# Side-chain swaps in a nanobody against an archaeal phosphoesterase

The binder covers a surface formed mainly by strands, with adjoining loops and a short helical stretch, where exposed leucines and aromatic rings lie among charged side chains. The target is a calcineurin-like phosphoesterase domain-containing protein from Archaea, and the binder is a nanobody. All structures and binding effects here come from computation rather than measurement.

Target sequence: MEEIEVENSIFFTRYGAAYLEDISAVVVSDIHLGYEDVLAMNGIFIPRVQSQMIYDTVDLIIKRYKPDKFIIDGDLKHEFSRNTPQEWDDVYELLERIGKKSEPIVVKGNHDNYVANIASKLNLRTYDIYKEGRYTFHHGHKTFGWDEFAIIGNEHPAVGLRDSVDSVLKLHCFLYFKKERLIVLPAMSIYAGGSDILKNDISSPVLKKVELNEGRVYGLWDAYGTIDLGTVGGLL

Starting nanobody: DVQLQASGGGSVQAGGSLRLSCVASQNLSEFTNLGWYRQVPGSQRERVALILLEKTFYAGSVEGRFTISRDNAKNSIYLQMNNLKPEDSAVYYCRAFLSTDYWGQGTQVTVSS

The predicted pose of the binder on its target:
Amino acid sequence: MEEIEVENSIFFTRYGAAYLEDISAVVVSDIHLGYEDVLAMNGIFIPRVQSQMIYDTVDLIIKRYKPDKFIIDGDLKHEFSRNTPQEWDDVYELLERIGKKSEPIVVKGNHDNYVANIASKLNLRTYDIYKEGRYTFHHGHKTFGWDEFAIIGNEHPAVGLRDSVDSVLKLHCFLYFKKERLIVLPAMSIYAGGSDILKNDISSPVLKKVELNEGRVYGLWDAYGTIDLGTVGGLL
Amino acid sequence: DVQLQASGGGSVQAGGSLRLSCVASQNLSEFTNLGWYRQVPGSQRERVALILLEKTFYAGSVEGRFTISRDNAKNSIYLQMNNLKPEDSAVYYCRAFLSTDYWGQGTQVTVSS
């Protein structure tokens, strides 16, 4: 499926973006631009393909949903100390590309203020918490309060399923905790391995306060799009 | 409301085979998430086998020995269990998911050495 409506005006898309129809916004998390440069600084050399794949995906999201706002809910860049040349160029290009057709909103993750410096050169603010309509956006690396809906990243949720040929399918996923009205976004980075929620590998302080087994899981499966997998408890 | 009736459990010697059946009270053709789970008293229920869309997934402990299948014409889910081991002894529950969970009542499997 291209998307699933999980609440009125809230859609989980196959692109790993949530579409918030009532505020004309899309939200993504954990893009982690510059990952290849960080690996190269540690002697691990892989092709530099992530930025173009992210740009293409962002262009598709904007073309399909035509949002007034494009919200990045933390961890736009990978390196936490200083920008590499790749990071600076890639982040600047991404924000400028979004800005041609949508208003970029940058919520800061647990990294330094250097993303704020790049955003300021484009006359963009960064936010620790962003609130609009029914929604409070925070990266989820610290606890926070919200009224109706909260949307976080940080956790990189995934589910691991062993198939009949002795291999493991690992699907990035959305989590939705209906009682708390808490949405957890999948990582958008092509390099995120994801934290397997079926192994209880939860690190976010926000998620330590919920009953994990009651979380609803929406898997991202390339051939099938967004798939409702039921609750965490039903998958254990 | 979907009701699931599990059957086919019993006692068997190690190395033997059993076939579990789960009959639904209505059409399963729209269900894309079907499974078999097992529980030993005092332990958490664990997933044994899963049909998700057109694909099957298995716990590592049963891979190569167990096969999950469905027959939409009979509104049924099956678990073929071969080369059974004493550690496979448990109550086996079928599950069907479409917007909410439906569980069978369980059927006991006992494997003696």

Numbering runs sequentially along each chain, without an antibody scheme. Each candidate is built on the running best and compared with it, and every swap is in the binder.

## L53E/F57V/S99D

Q: Is predicted binding lower or higher after L53E/F57V/S99D?

A: Much lower, with no reliable placement on the target. In the starting design, CDR2's Leu53 rests against target Trp221, Tyr224 and Ile227, while Phe57 lies across Leu161, Arg162, Asp163, Leu169 and Trp221. CDR3's Ser99 hydrogen-bonds through its backbone to target Arg216. Adding charge and shrinking a side chain in greasy surroundings could both hurt, but their effects cannot be separated.

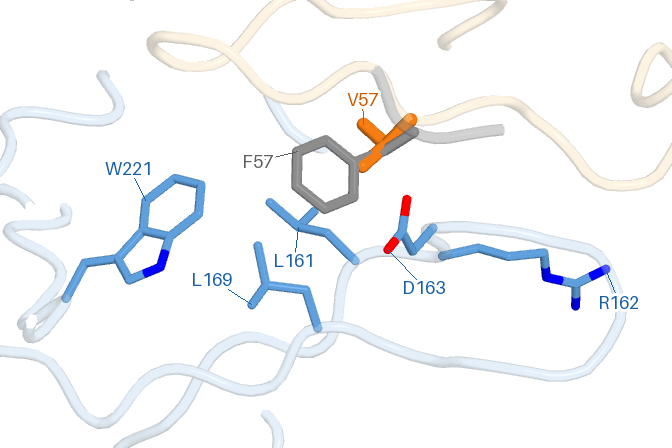
F57V, with the old side chain gray, the new one orange, and target Leu161, Arg162, Asp163, Leu169 and Trp221 blue. In every panel, a dashed line is a polar contact in that particular model; some don't hold up in repeat predictions, and the text doesn't count them.

## L52Y

Q: I need a binder at least as good as the running best. Is L52Y predicted to clear that bar?

A: No, it falls far short. Leu52 in CDR2 nestles against target Trp221 and Leu229. With tyrosine, no trustworthy complex emerges, perhaps because the ring is too large for that space.

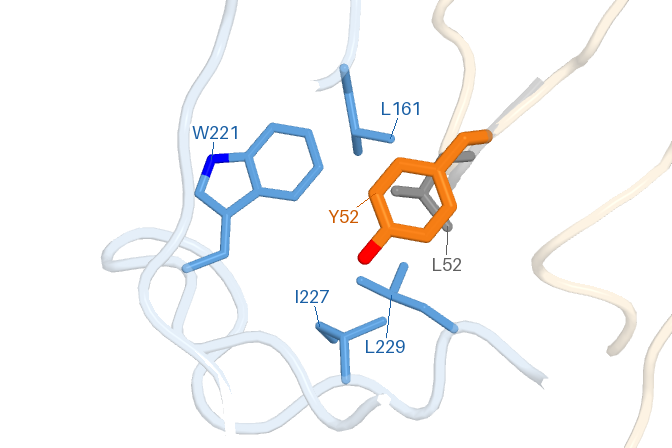
L52Y beside target Leu161, Trp221, Ile227 and Leu229.

## F57W

Q: For F57W, in which direction does modelled binding move, if at all?

A: Sharply downward, and the binder's position becomes uncertain. Tryptophan is aromatic too, but its larger ring system may not fit the patch around target Leu161 and Leu169.

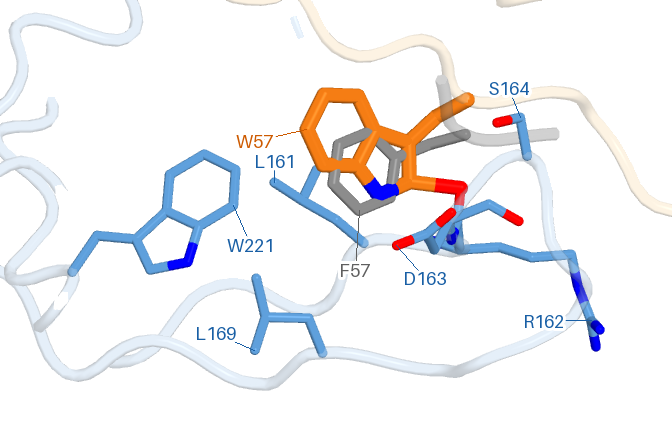
F57W with target Leu161, Arg162, Asp163, Ser164, Leu169 and Trp221.

## L53F

Q: Is computed binding lower or higher after L53F?

A: Higher, and this candidate becomes the running best. Phe53 keeps leucine's contacts with target Tyr224 and Ile227, though not with Trp221 in this model. The contacts alone do not explain the gain; a broad ring may simply cover these hydrophobic neighbors better.

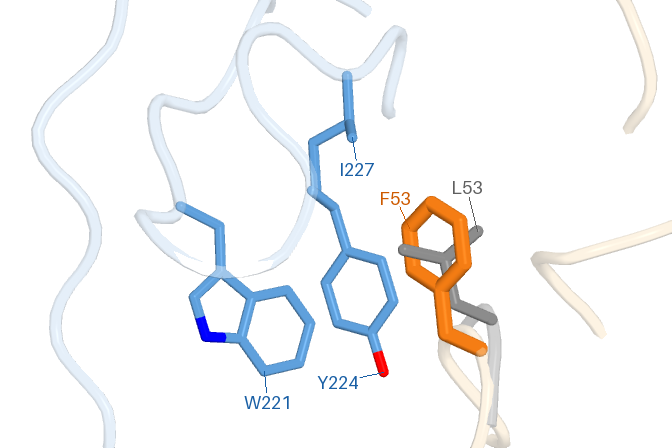
L53F near target Trp221, Tyr224 and Ile227.

## L52V

Q: Is L52V expected to be at least as good as the running best?

A: No, it falls short. Val52 still touches target Trp221 and Leu229, and binder Asn33 gains a hydrogen bond to the backbone of Asp228. However, binder Leu50 loses contact with target Leu161, and binder Phe97 with Leu229. The shorter side chain may let the surrounding fit loosen.

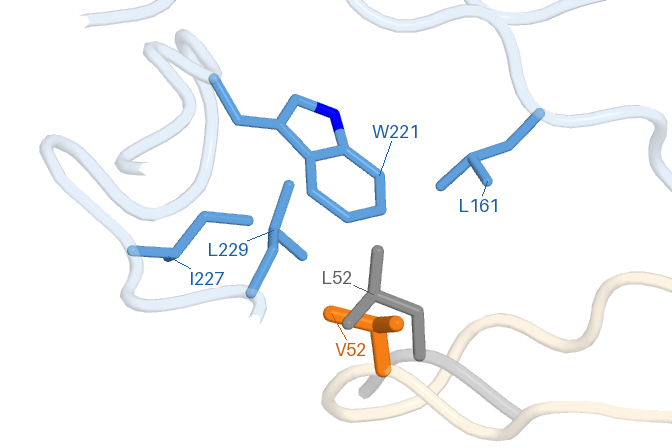
L52V among target Leu161, Trp221, Ile227 and Leu229.

## F57L

Q: For F57L, what is the direction of any predicted change in binding?

A: Steeply downward, with no dependable docking. Leucine preserves the hydrophobic character but lacks the flat ring. Together with F57W, this suggests that the site needs phenylalanine's particular size and shape.

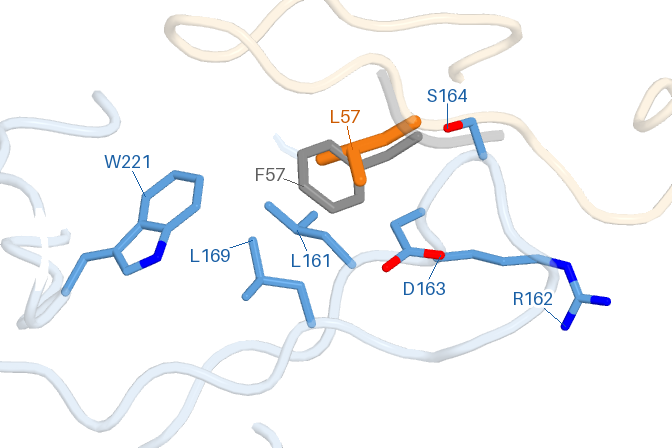
F57L against target Leu161, Arg162, Asp163, Ser164, Leu169 and Trp221.

## T32Y

Q: Is modelled binding lower or higher after T32Y?

A: Neither; it is essentially the same. Thr32 in CDR1 has no lasting contact with the target, whereas Tyr32 hydrogen-bonds to the backbone of target Asp228. That bond may only repay the cost of displacing water. The swap is set aside.

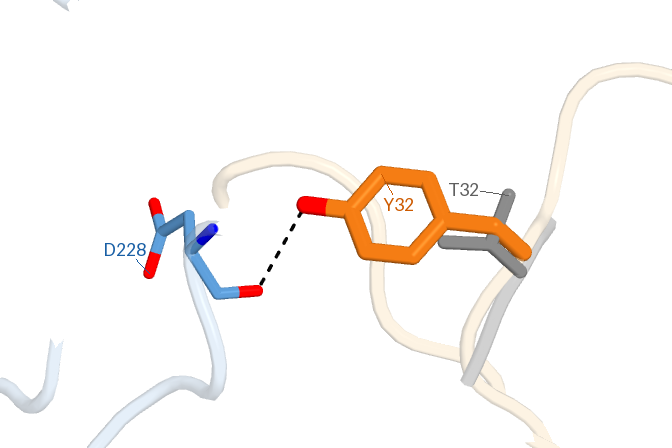
T32Y next to target Asp228.

## E54V

Q: Does E54V match or beat the running best in predicted binding?

A: No, it falls far below, and its placement is unreliable. Glu54 only grazes target Tyr224, so the contacts do not account for the loss. One possibility is that the branched valine disturbs the shape of CDR2.

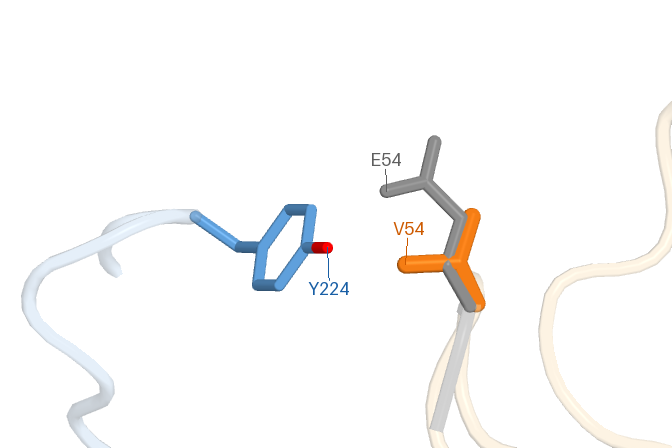
E54V alongside target Tyr224.

## N33A/F53Y/R95Y

Q: For N33A/F53Y/R95Y, which way does computed binding go?

A: Far downward, without a convincing bound arrangement. In the running best, Asn33 in CDR1 just brushes target Leu229, Phe53 meets Tyr224 and Ile227, and CDR3's Arg95 lies against Gly234 and hydrogen-bonds to its backbone. Losing that bond or adding a hydroxyl at position 53 might be costly, but neither swap is tested alone.

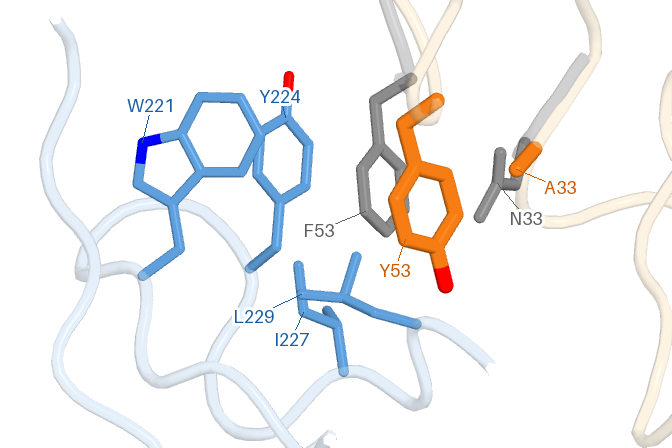
F53Y and N33A, with the variant laid onto the earlier design's pose, near target Trp221, Tyr224, Ile227 and Leu229.

## T32Y/Y58F/S99Q

Q: Is predicted binding lower or higher after T32Y/Y58F/S99Q?

A: Higher, and all three swaps carry forward. Tyr32 again bonds to the backbone of target Asp228 and now also leans on that residue and Ile227. Phe58, just after Phe57, retains tyrosine's backbone pairing with target Arg162 and its contact with Ser164. Gln99 keeps the backbone bond to target Arg216, which needs no particular side chain. Since T32Y alone makes little difference, the gain belongs to the set.

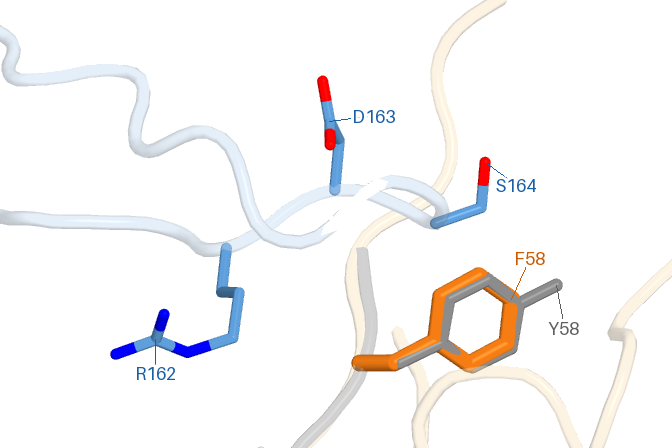
Y58F beside target Arg162, Asp163 and Ser164.

## F53I/F57S/R95T

Q: Is F53I/F57S/R95T predicted to hold its own against the running best?

A: No, it misses by a wide margin, and no credible complex forms. The candidate removes the rings facing target Tyr224 and Leu161 and shortens the side chain that reaches Gly234. The loss fits the sensitivity of position 57, although any of these swaps could contribute.

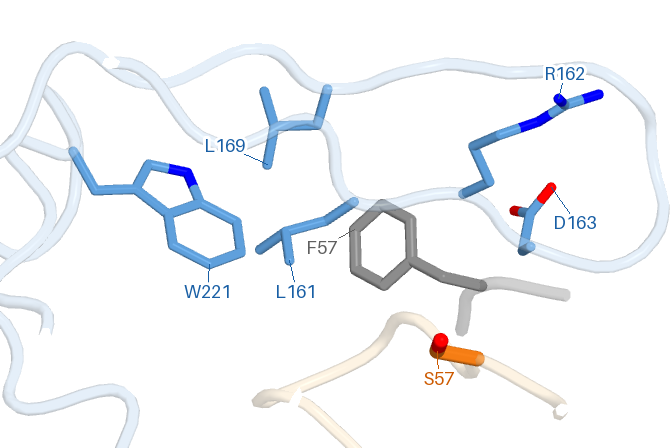
F57S with target Leu161, Arg162, Asp163, Leu169 and Trp221.

## N33L

Q: For N33L, what is the direction of any change in expected binding?

A: Strongly upward, giving a new running best. Where asparagine only skims target Leu229, leucine settles against it. Pairing two nonpolar side chains probably buries this spot more favorably. The gain comes even though binder Phe57 loses contact with target Trp221, and binder Glu63 with Ser164.

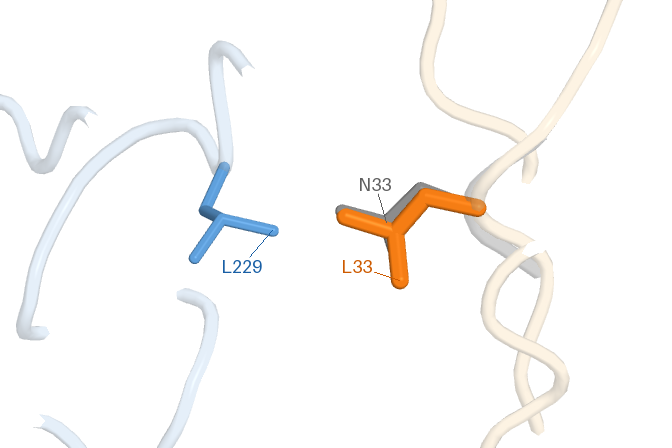
N33L facing target Leu229.

## F53S

Q: Is computed binding lower or higher after F53S?

A: Much lower. In the running best, Phe53 spans target Trp221, Tyr224 and Ile227, while serine reaches only Tyr224. A small polar group likely leaves this hydrophobic patch poorly covered.

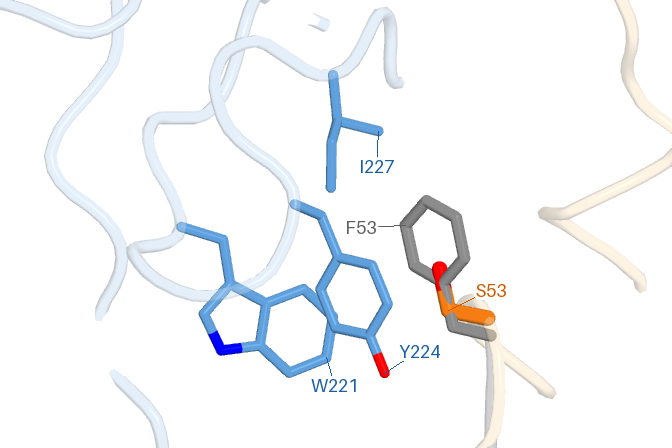
F53S near target Trp221, Tyr224 and Ile227.

## L33T

Q: Does L33T meet the running best's standard for modelled binding?

A: No, it falls short. Threonine makes no persistent contact with the target, and a new contact between binder Leu50 and target Leu161 does not compensate. This supports the idea that position 33 needs enough nonpolar reach to meet target Leu229.

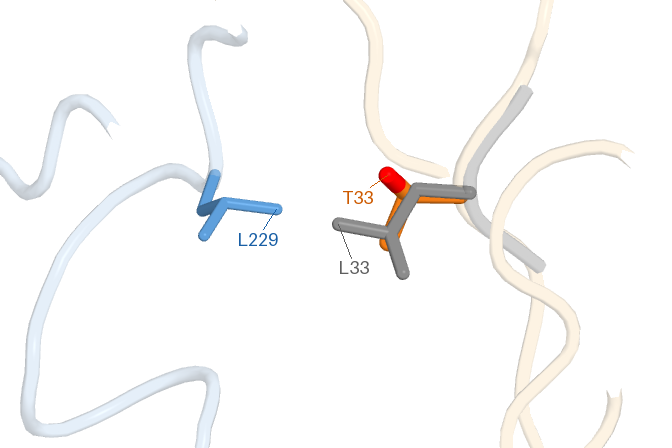
L33T opposite target Leu229.

## What this target wants from a binder

The best design overall carries T32Y/N33L/L53F/Y58F/S99Q. It is predicted to bind far better than the starting nanobody, with a confidently modelled interface.

Final nanobody: DVQLQASGGGSVQAGGSLRLSCVASQNLSEFYLLGWYRQVPGSQRERVALILFEKTFFAGSVEGRFTISRDNAKNSIYLQMNNLKPEDSAVYYCRAFLQTDYWGQGTQVTVSS

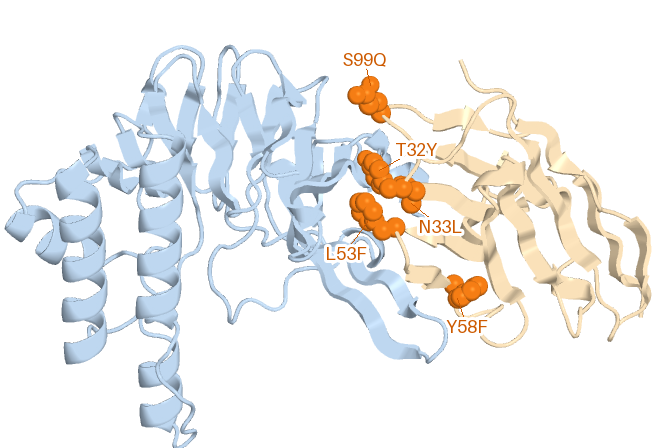
The final complex, with the target pale blue, the binder pale orange, and side chains that differ from the start as orange spheres.

The predictions favor well-fitted hydrophobic side chains at four binder positions: Leu33 against target Leu229, Leu52 against Trp221 and Leu229, Phe53 over Trp221, Tyr224 and Ile227, and Phe57 across the Leu161 and Leu169 patch. Tyr32, Phe58 and Gln99 are favored as a group.

Around this core, binder Tyr37, Arg47 and Arg95 hydrogen-bond to the target backbone at Gly234 through Leu236, and Phe97 covers Arg216 and Asp228 through Gly230. These contacts persist from the start, though none is tested by a single swap.

The predictions argue against larger or smaller replacements at 52 and 57, small polar residues at 33 and 53, and valine in place of Glu54, despite how little that glutamate touches the target.